# Swap by swap: a minibinder for a DUF1508 protein

The target is a DUF1508 domain-containing protein from Micromonosporaceae.

Target sequence: MRYQFHRTRGGQVIWRLVGLNNRILGVSPGSFAGVQAAAEAVQNVRDRASAGSVAVARDATRRWRWSIVDAEFGVLAVASHGYELRITCEAAVQRFMESATSAVIDETLGRRGRFWRPTAE

Starting binder: QESEAAAALARFFRTRFIKFARKNPGGKLEDLVKKFVEELKKKFPGFFSSPSAFPYIAAEALRRLRKALQ

Predicted starting complex, target first:
């Protein structure tokens, strides 16, 4: 299990928690101005997500999505996609919470300052 | 539990709104809240406009914020 950072086309950064076969377990609730802000958000996820307040509800397409909310830091993480069944969505958020504390941060975090290749300018 | 998540998010919004209001002294409360919500939508567009469950939690949290400010 590892947190990965990706730069969007607009130059902002998102994170994803990735498991076996590069399956996405959960994603950032939005984007960040840079890698440092995204990394700070990942640290809050690692520290807080396992005890966060879970919401499981239907989206506009009537599919189930989960989110994890912390009173101090707001929305910590959200589902990467909608689930047809509520029980599958509930299992997915539990798997995220079980992995969040122990997941490693990709070694490229914080090291890209000198050797990082920007994908947008 | 969805109500607990909405309450947690409302507390988060309240804390951030207080900081926002301190940086924007004066003006009507309604205008400050409107500006604050627009800034949240810019920072977190997926919270309010995507086909996700989160818009319902966020709407309830904002309702709680508005009630607490009156």
């Amino acid at each position: 299990m590892r947190y990965q950072f990706h730069r969007t086309r607009g130059g902002q950064v998102i994170w994803r928690l990735v498991g076996l076969n590069n399956r996405i377990l959960g994603v950032s609730p939005g984007s960040f101005a840079g890698v440092q802000a995204a990394a700070e958000a990942v640290q809050n996820v690692r520290d807080r997500a396992s005890a966060g307040s879970v919401a499981v509800a239907r989206d506009a397409t009537r599919r189930w999505r989960w989110s994890i909310v912390d009173a101090e830091f707001g929305v910590l993480a959200v589902a990467s996609h909608g689930y047809e069944l509520r029980i599958t969505c509930e299992a997915a958020v539990q798997r995220f919470m079980e992995s969040a504390t122990s997941a490693v941060i990709d070694e490229t975090l914080g090291r890209r300052g000198r050797f990082w290749r920007p994908t947008a300018e | 539990q969805e109500s607990e998540a909405a309450a947690a998010l409302a507390r988060f919004f309240r804390t951030r709104f207080i900081k926002f209001a301190r940086k924007n002294p004066g003006g009507k409360l309604e205008d400050l809240v409107k500006k604050f919500v627009e800034e949240l939508k810019k920072k977190f567009p997926g919270f309010f406009s995507s086909p996700s469950a989160f818009p319902y939690i966020a709407a309830e949290a904002l309702r709680r914020l508005r009630k607490a400010l009156q």

Every structure and every effect on binding here is a computed prediction, not a measurement.

## Step 1: A5M + R11I + F47M

A5M + R11I + F47M is a predicted regression from the starting design, our first running best. The binder's first helix gains two hydrophobic side chains and a loop loses an aromatic ring. Neither design docks reliably, so contacts cannot explain the drop.

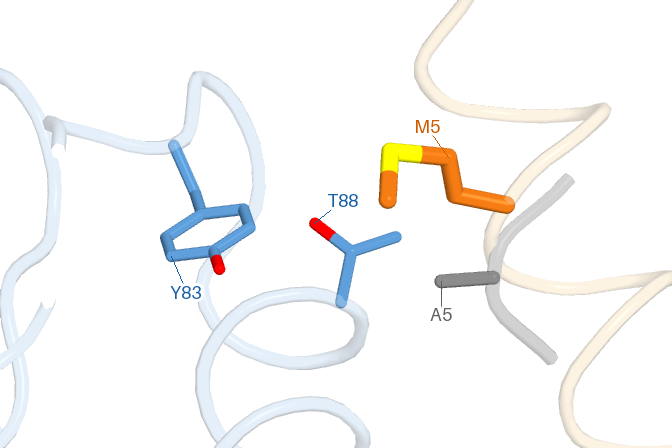
Binder swap A5M near target Y83 and T88, with the old binder overlaid on the new pose, the old side chain gray, the new one orange and target residues blue. Dashes in these pictures mark polar contacts in a single prediction; the text goes by what most predictions agree on, which may be fewer bonds.

## Step 2: L9Y + F12W + A53H

Swapping in L9Y + F12W + A53H is expected to weaken binding. Larger aromatics enter the first helix and a histidine enters a loop, but the binder's placement stays uncertain.

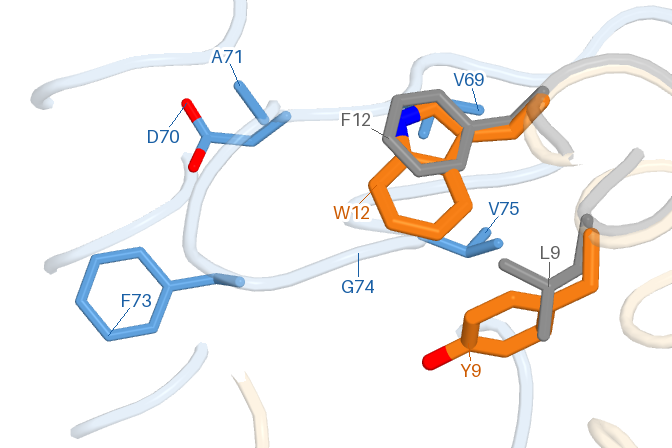
Binder swaps L9Y + F12W near target V69, A71 and F73, with the old binder overlaid on the new pose.

## Step 3: L9K

The model says L9K weakens the interface. A charged side chain replaces a hydrophobic one in the first helix, with no dependable complex to show what either touches.

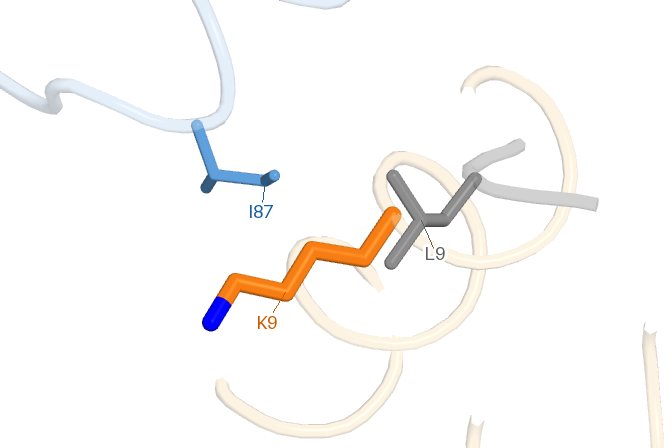
Binder swap L9K near target I87, with the old binder overlaid on the new pose.

## Step 4: A5E + F47N + S52P

A5E + F47N + S52P is computed to fall behind the running best. It adds an acid to the first helix, and a polar amide and a rigid proline at loop positions. Docking remains unresolved.

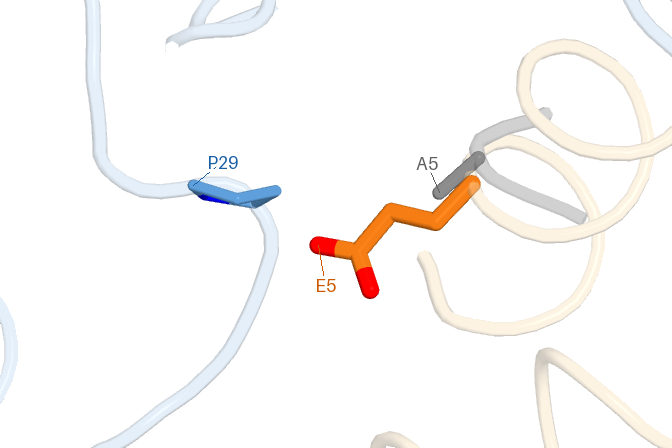
Binder swap A5E near target P29, with the old binder overlaid on the new pose.

## Step 5: A8E + F47N + F54M

Swapping in A8E + F47N + F54M gives a weaker predicted binder. The first helix gains a charge and two loop phenylalanines go. Losing their rings may remove useful packing surface, though no trustworthy contacts confirm this.

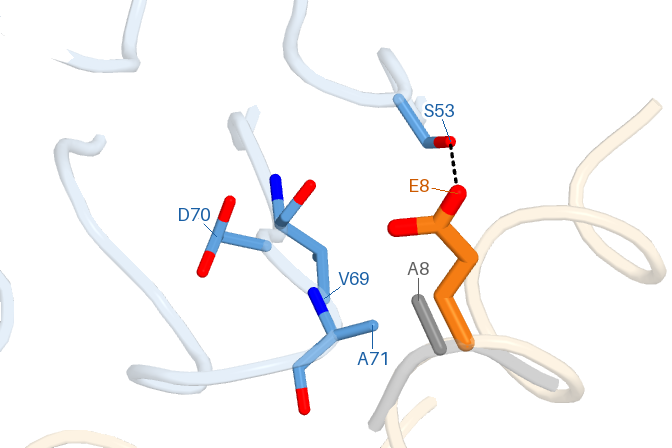
Binder swap A8E near target S53, V69, D70 and A71.

## Step 6: R11L + F12V + I57W

According to the model, R11L + F12V + I57W weakens the interface. The first helix loses a charge and a ring while the third gains a bulky tryptophan, and the binder finds no definite site.

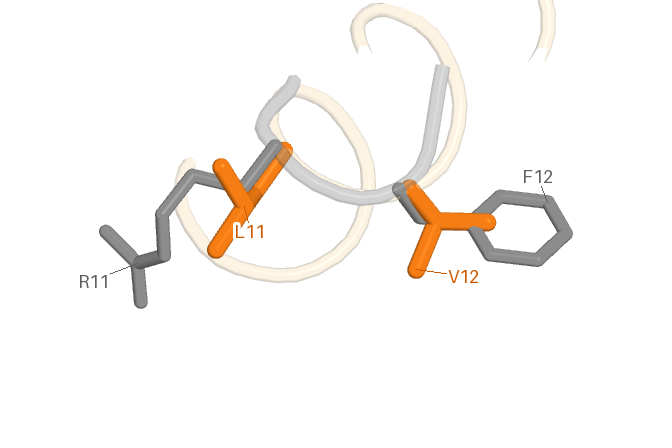
Binder swaps R11L + F12V, with the old binder overlaid on the new pose and no target residue close enough to draw.

## Step 7: E4R + F12W + G27L

E4R + F12W + G27L is a predicted regression. It reverses a charge and enlarges a ring in the first helix, and replaces a flexible loop glycine. Placement is still uncertain, and the starting design remains the running best.

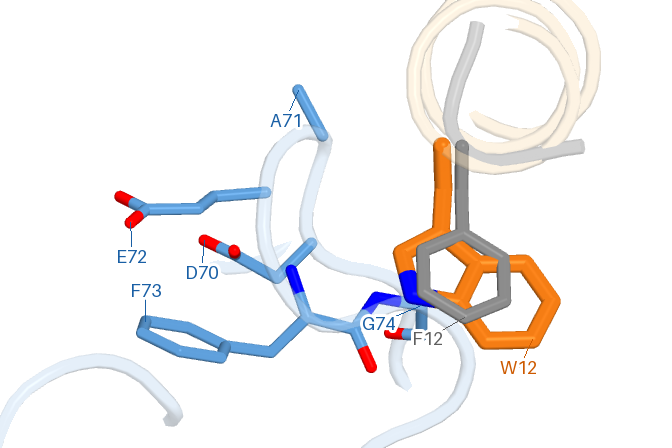
Binder swap F12W near target residues D70 to G74.

## Step 8: F12Y + A53H

Swapping in F12Y + A53H gives a far stronger predicted binder, which becomes the running best. The complex is now well defined. Binder Y12, in the first helix, lies against target A71, E72, F73 and G74, around a turn between strands, and forms a backbone-to-backbone hydrogen bond with A71. Binder H53, in a loop, meets target D59 and R65.

Tyrosine keeps a broad ring and adds a polar tip, which may suit a turn that mixes hydrophobic and acidic residues. Notice, though, that the hydrogen bond does not use the new hydroxyl. The swaps arrive together, so neither earns the credit alone.

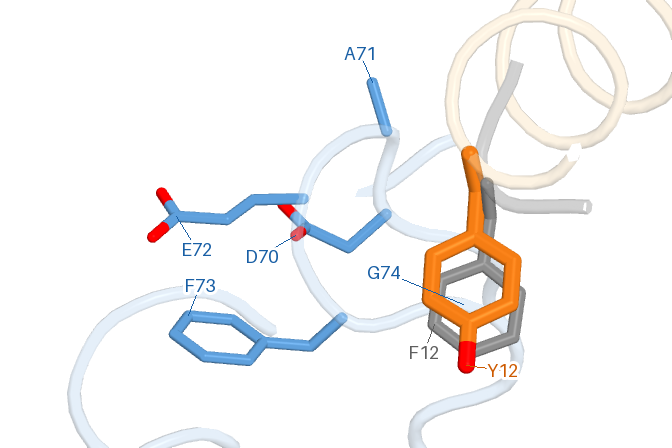
Binder swap F12Y near target residues D70 to G74.

## Step 9: F44L

The model says F44L weakens the interface. In the binder's loop, F44 rests against target P29, G74 and V75, whereas leucine holds no lasting contact. Binder P45 also loses target G30, and binder F54 loses target A55 and V56. The larger ring probably helps seat the whole loop, and F44 stays.

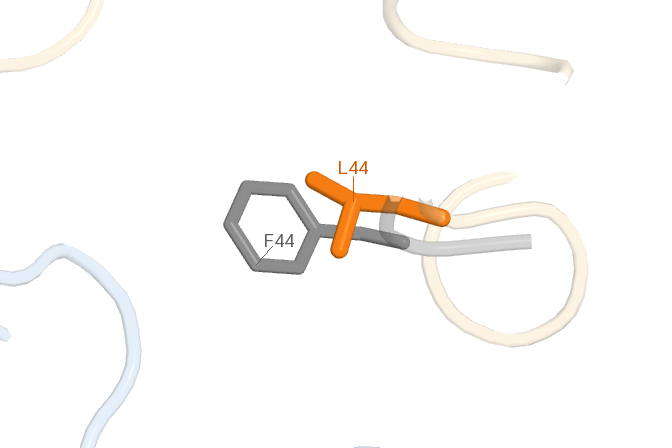
Binder swap F44L, with the old binder overlaid on the new pose and no target residue close enough to draw.

## Step 10: F47M + Y56E

F47M + Y56E is a computed regression from the running best. Binder loop residue F47 covers target S67 and V75, but methionine reaches only V75. In the third helix, Y56E gives up a glancing contact with target A57. Binder Y12 also loses its packing against target A71 and E72, and binder F44 against target G74. A flat ring may bridge the two strands better than a flexible chain, although the new acid could also be responsible.

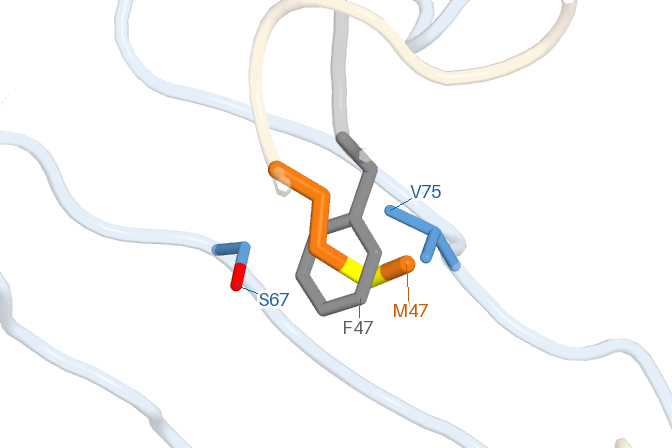
Binder swap F47M near target S67 and V75.

## Step 11: Y12F + V37I

Swapping in Y12F + V37I is expected to leave a weaker binder. Its F12 still meets target E72, F73 and G74, but loses both packing and the backbone hydrogen bond with A71. The binder shifts: its A5 and A8 reach target V69 and its F47 reaches target G74, while its F44 leaves target P29, G74 and V75.

Binder position 37, in the second helix, makes no steady contact in either design. That points toward the missing hydroxyl, though an indirect effect of isoleucine remains possible.

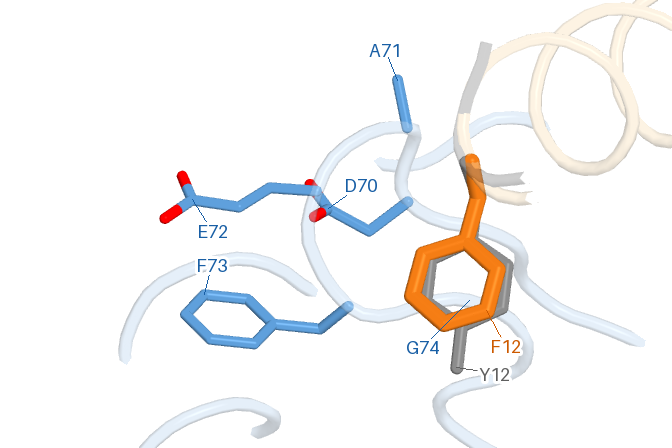
Binder swap Y12F near target residues D70 to G74.

## Step 12: A8V + L9W

The model says A8V + L9W greatly weakens the interface. In the running best, binder A8 sits against target A71 and binder L9 against target V69. With both enlarged, reliable docking disappears. This helix face probably lies too close to the target for the extra bulk, and valine is also a poorer helix former than alanine.

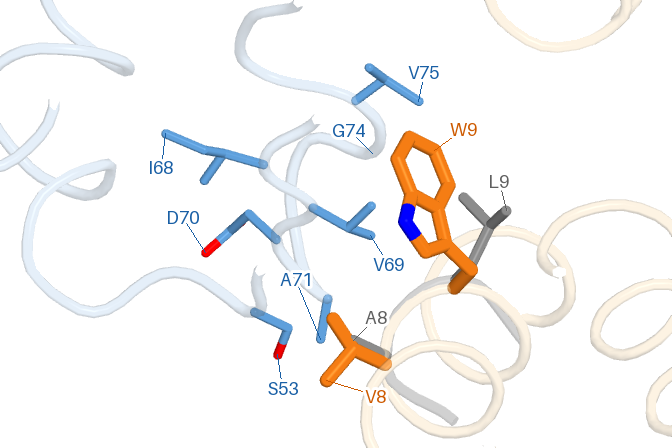
Binder swaps A8V + L9W near target V69 and A71, with the variant overlaid on the earlier pose.

## Step 13: Y12S

Y12S is a large predicted regression. The binder's tyrosine spans target A71 to G74, and with serine the complex is no longer well defined. This single swap shows that a hydroxyl alone is not enough, and suggests that the ring supplies necessary reach and surface.

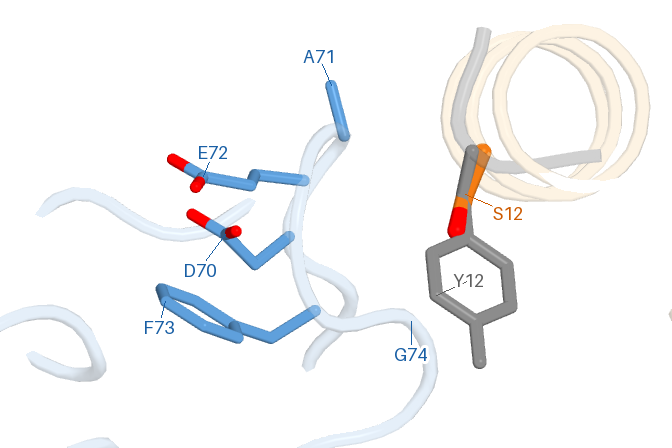
Binder swap Y12S near target residues D70 to G74.

## Step 14: A5Y + F54M

Swapping in A5Y + F54M leaves a far weaker predicted binder, with no dependable placement. In the running best, binder A5 grazes target S53, V54, A55 and V69, while binder F54 lies across two target strands, at A55 to A57 and R65 to S67. Tyrosine may crowd the helix, methionine may cover the strands poorly, or both.

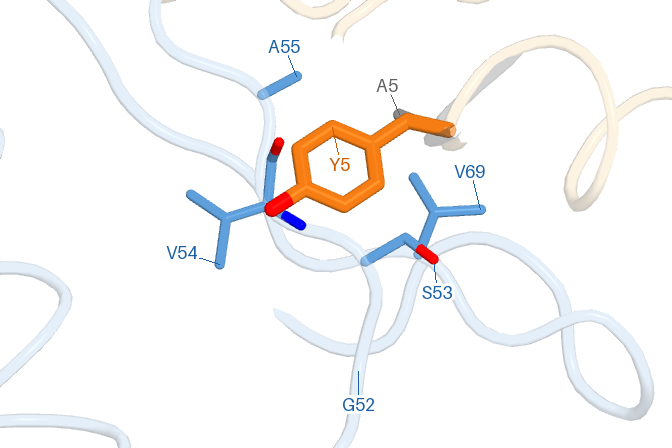
Binder swap A5Y near target S53, V54, A55 and V69, with the variant overlaid on the earlier pose.

## Step 15: E2N

The model says E2N strengthens the interface, so it joins the running best. At the start of the first helix, binder E2 only brushes target V56. Asparagine rests against target A55 and hydrogen-bonds to the backbone of V56, and binder A5 settles onto target V69. A short, neutral amide can both donate and accept hydrogen bonds, which plausibly suits exposed strand backbone.

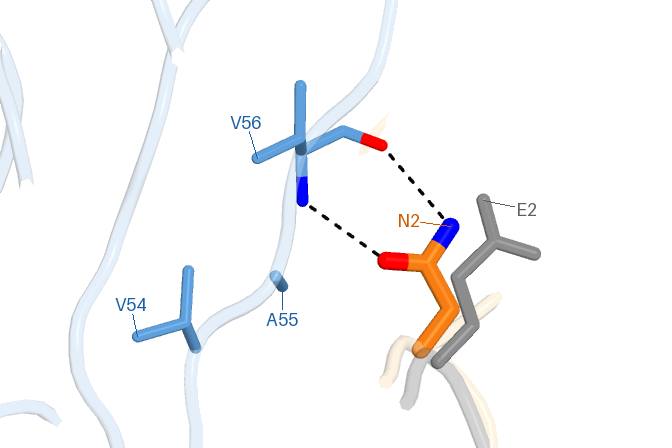
Binder swap E2N near target V54, A55 and V56.

## Step 16: Q1S + R16E + A58G

Q1S + R16E + A58G is a predicted improvement, and all three swaps carry forward. Binder Q1 only skims target V54, whereas S1 forms a backbone-to-backbone hydrogen bond with it, perhaps because a smaller side chain lets the terminus approach. Binder positions 16 and 58, in the first and third helices, have no lasting target contact before or after, but could contribute indirectly.

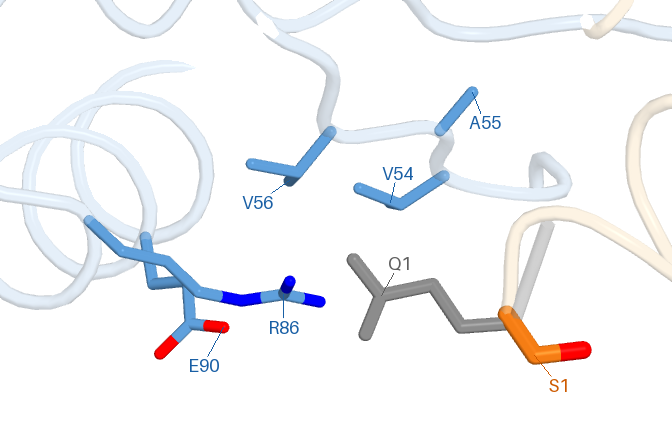
Binder swap Q1S near target V54, A55, V56, R86 and E90.

## Step 17: A8L + Y12N

Swapping in A8L + Y12N is expected to weaken binding sharply. Binder A8 and Y12 both meet target A71 in the running best, and the variant cannot be placed reliably. Crowding at position 8 would echo step 12, and losing the ring would echo step 13, but the two effects cannot be separated here.

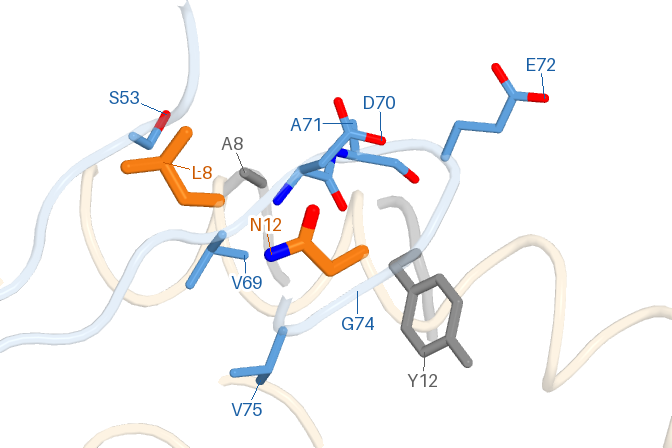
Binder swaps A8L + Y12N near target V69, A71 and E72, with the variant overlaid on the earlier pose.

## Step 18: E4R + G46L + H53A

The model says E4R + G46L + H53A strengthens the interface, making a new running best. Binder loop residue G46 only grazes target P29, but leucine nestles against P29 and V78 and forms a backbone-to-backbone hydrogen bond with P29. Binder position 53 trades contact with target R65 for D59, and binder position 4 brushes target S53 either way.

The added hydrophobic packing is a plausible source of the gain, though it is not tested alone. Histidine at binder position 53 is evidently dispensable in this setting.

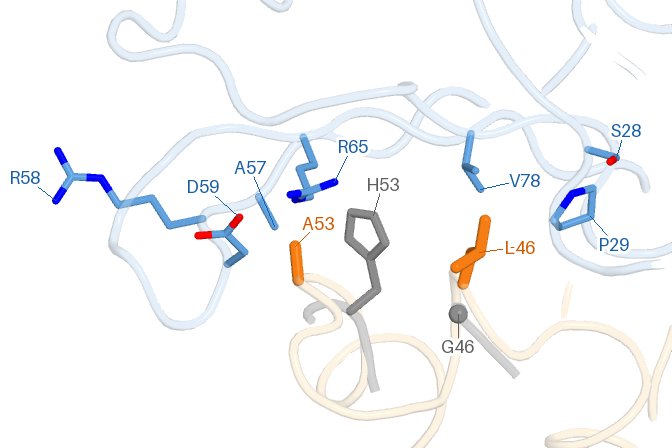
Binder swaps G46L + H53A near target P29, D59, R65 and V78.

## The overall best design

The best design carries Q1S + E2N + E4R + F12Y + R16E + G46L + A58G. It is predicted to bind far better than the start, with a confidently modelled interface.

Final binder: SNSRAAAALARYFRTEFIKFARKNPGGKLEDLVKKFVEELKKKFPLFFSSPSAFPYIGAEALRRLRKALQ

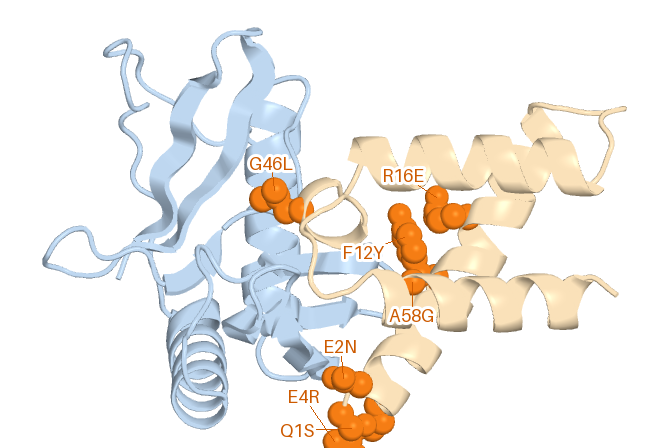
The final complex, with the target pale blue, the binder pale orange and side chains that differ from the start as orange spheres.

## What this target wants from a binder

The predictions favor tyrosine at binder position 12, against the target turn from A71 to G74. On the same helix face, they favor small A5 and A8 and aliphatic L9, close to target V69 and A71. At the binder's tip, short polar S1 and N2 suit the target backbone at V54 and V56.

In the binder's loop, they favor phenylalanine at 44 and 47 around target V75, leucine at 46 against target P29 and V78, and phenylalanine at 54 across the target strands containing V56 and W66.

The clearest things to avoid are serine at binder position 12 and leucine at 44, each of which removes a ring and lowers predicted binding on its own. Designs that add bulk at binder positions 5, 8 or 9, or remove the rings at 47 or 54, also fare worse, though that evidence comes from combined swaps.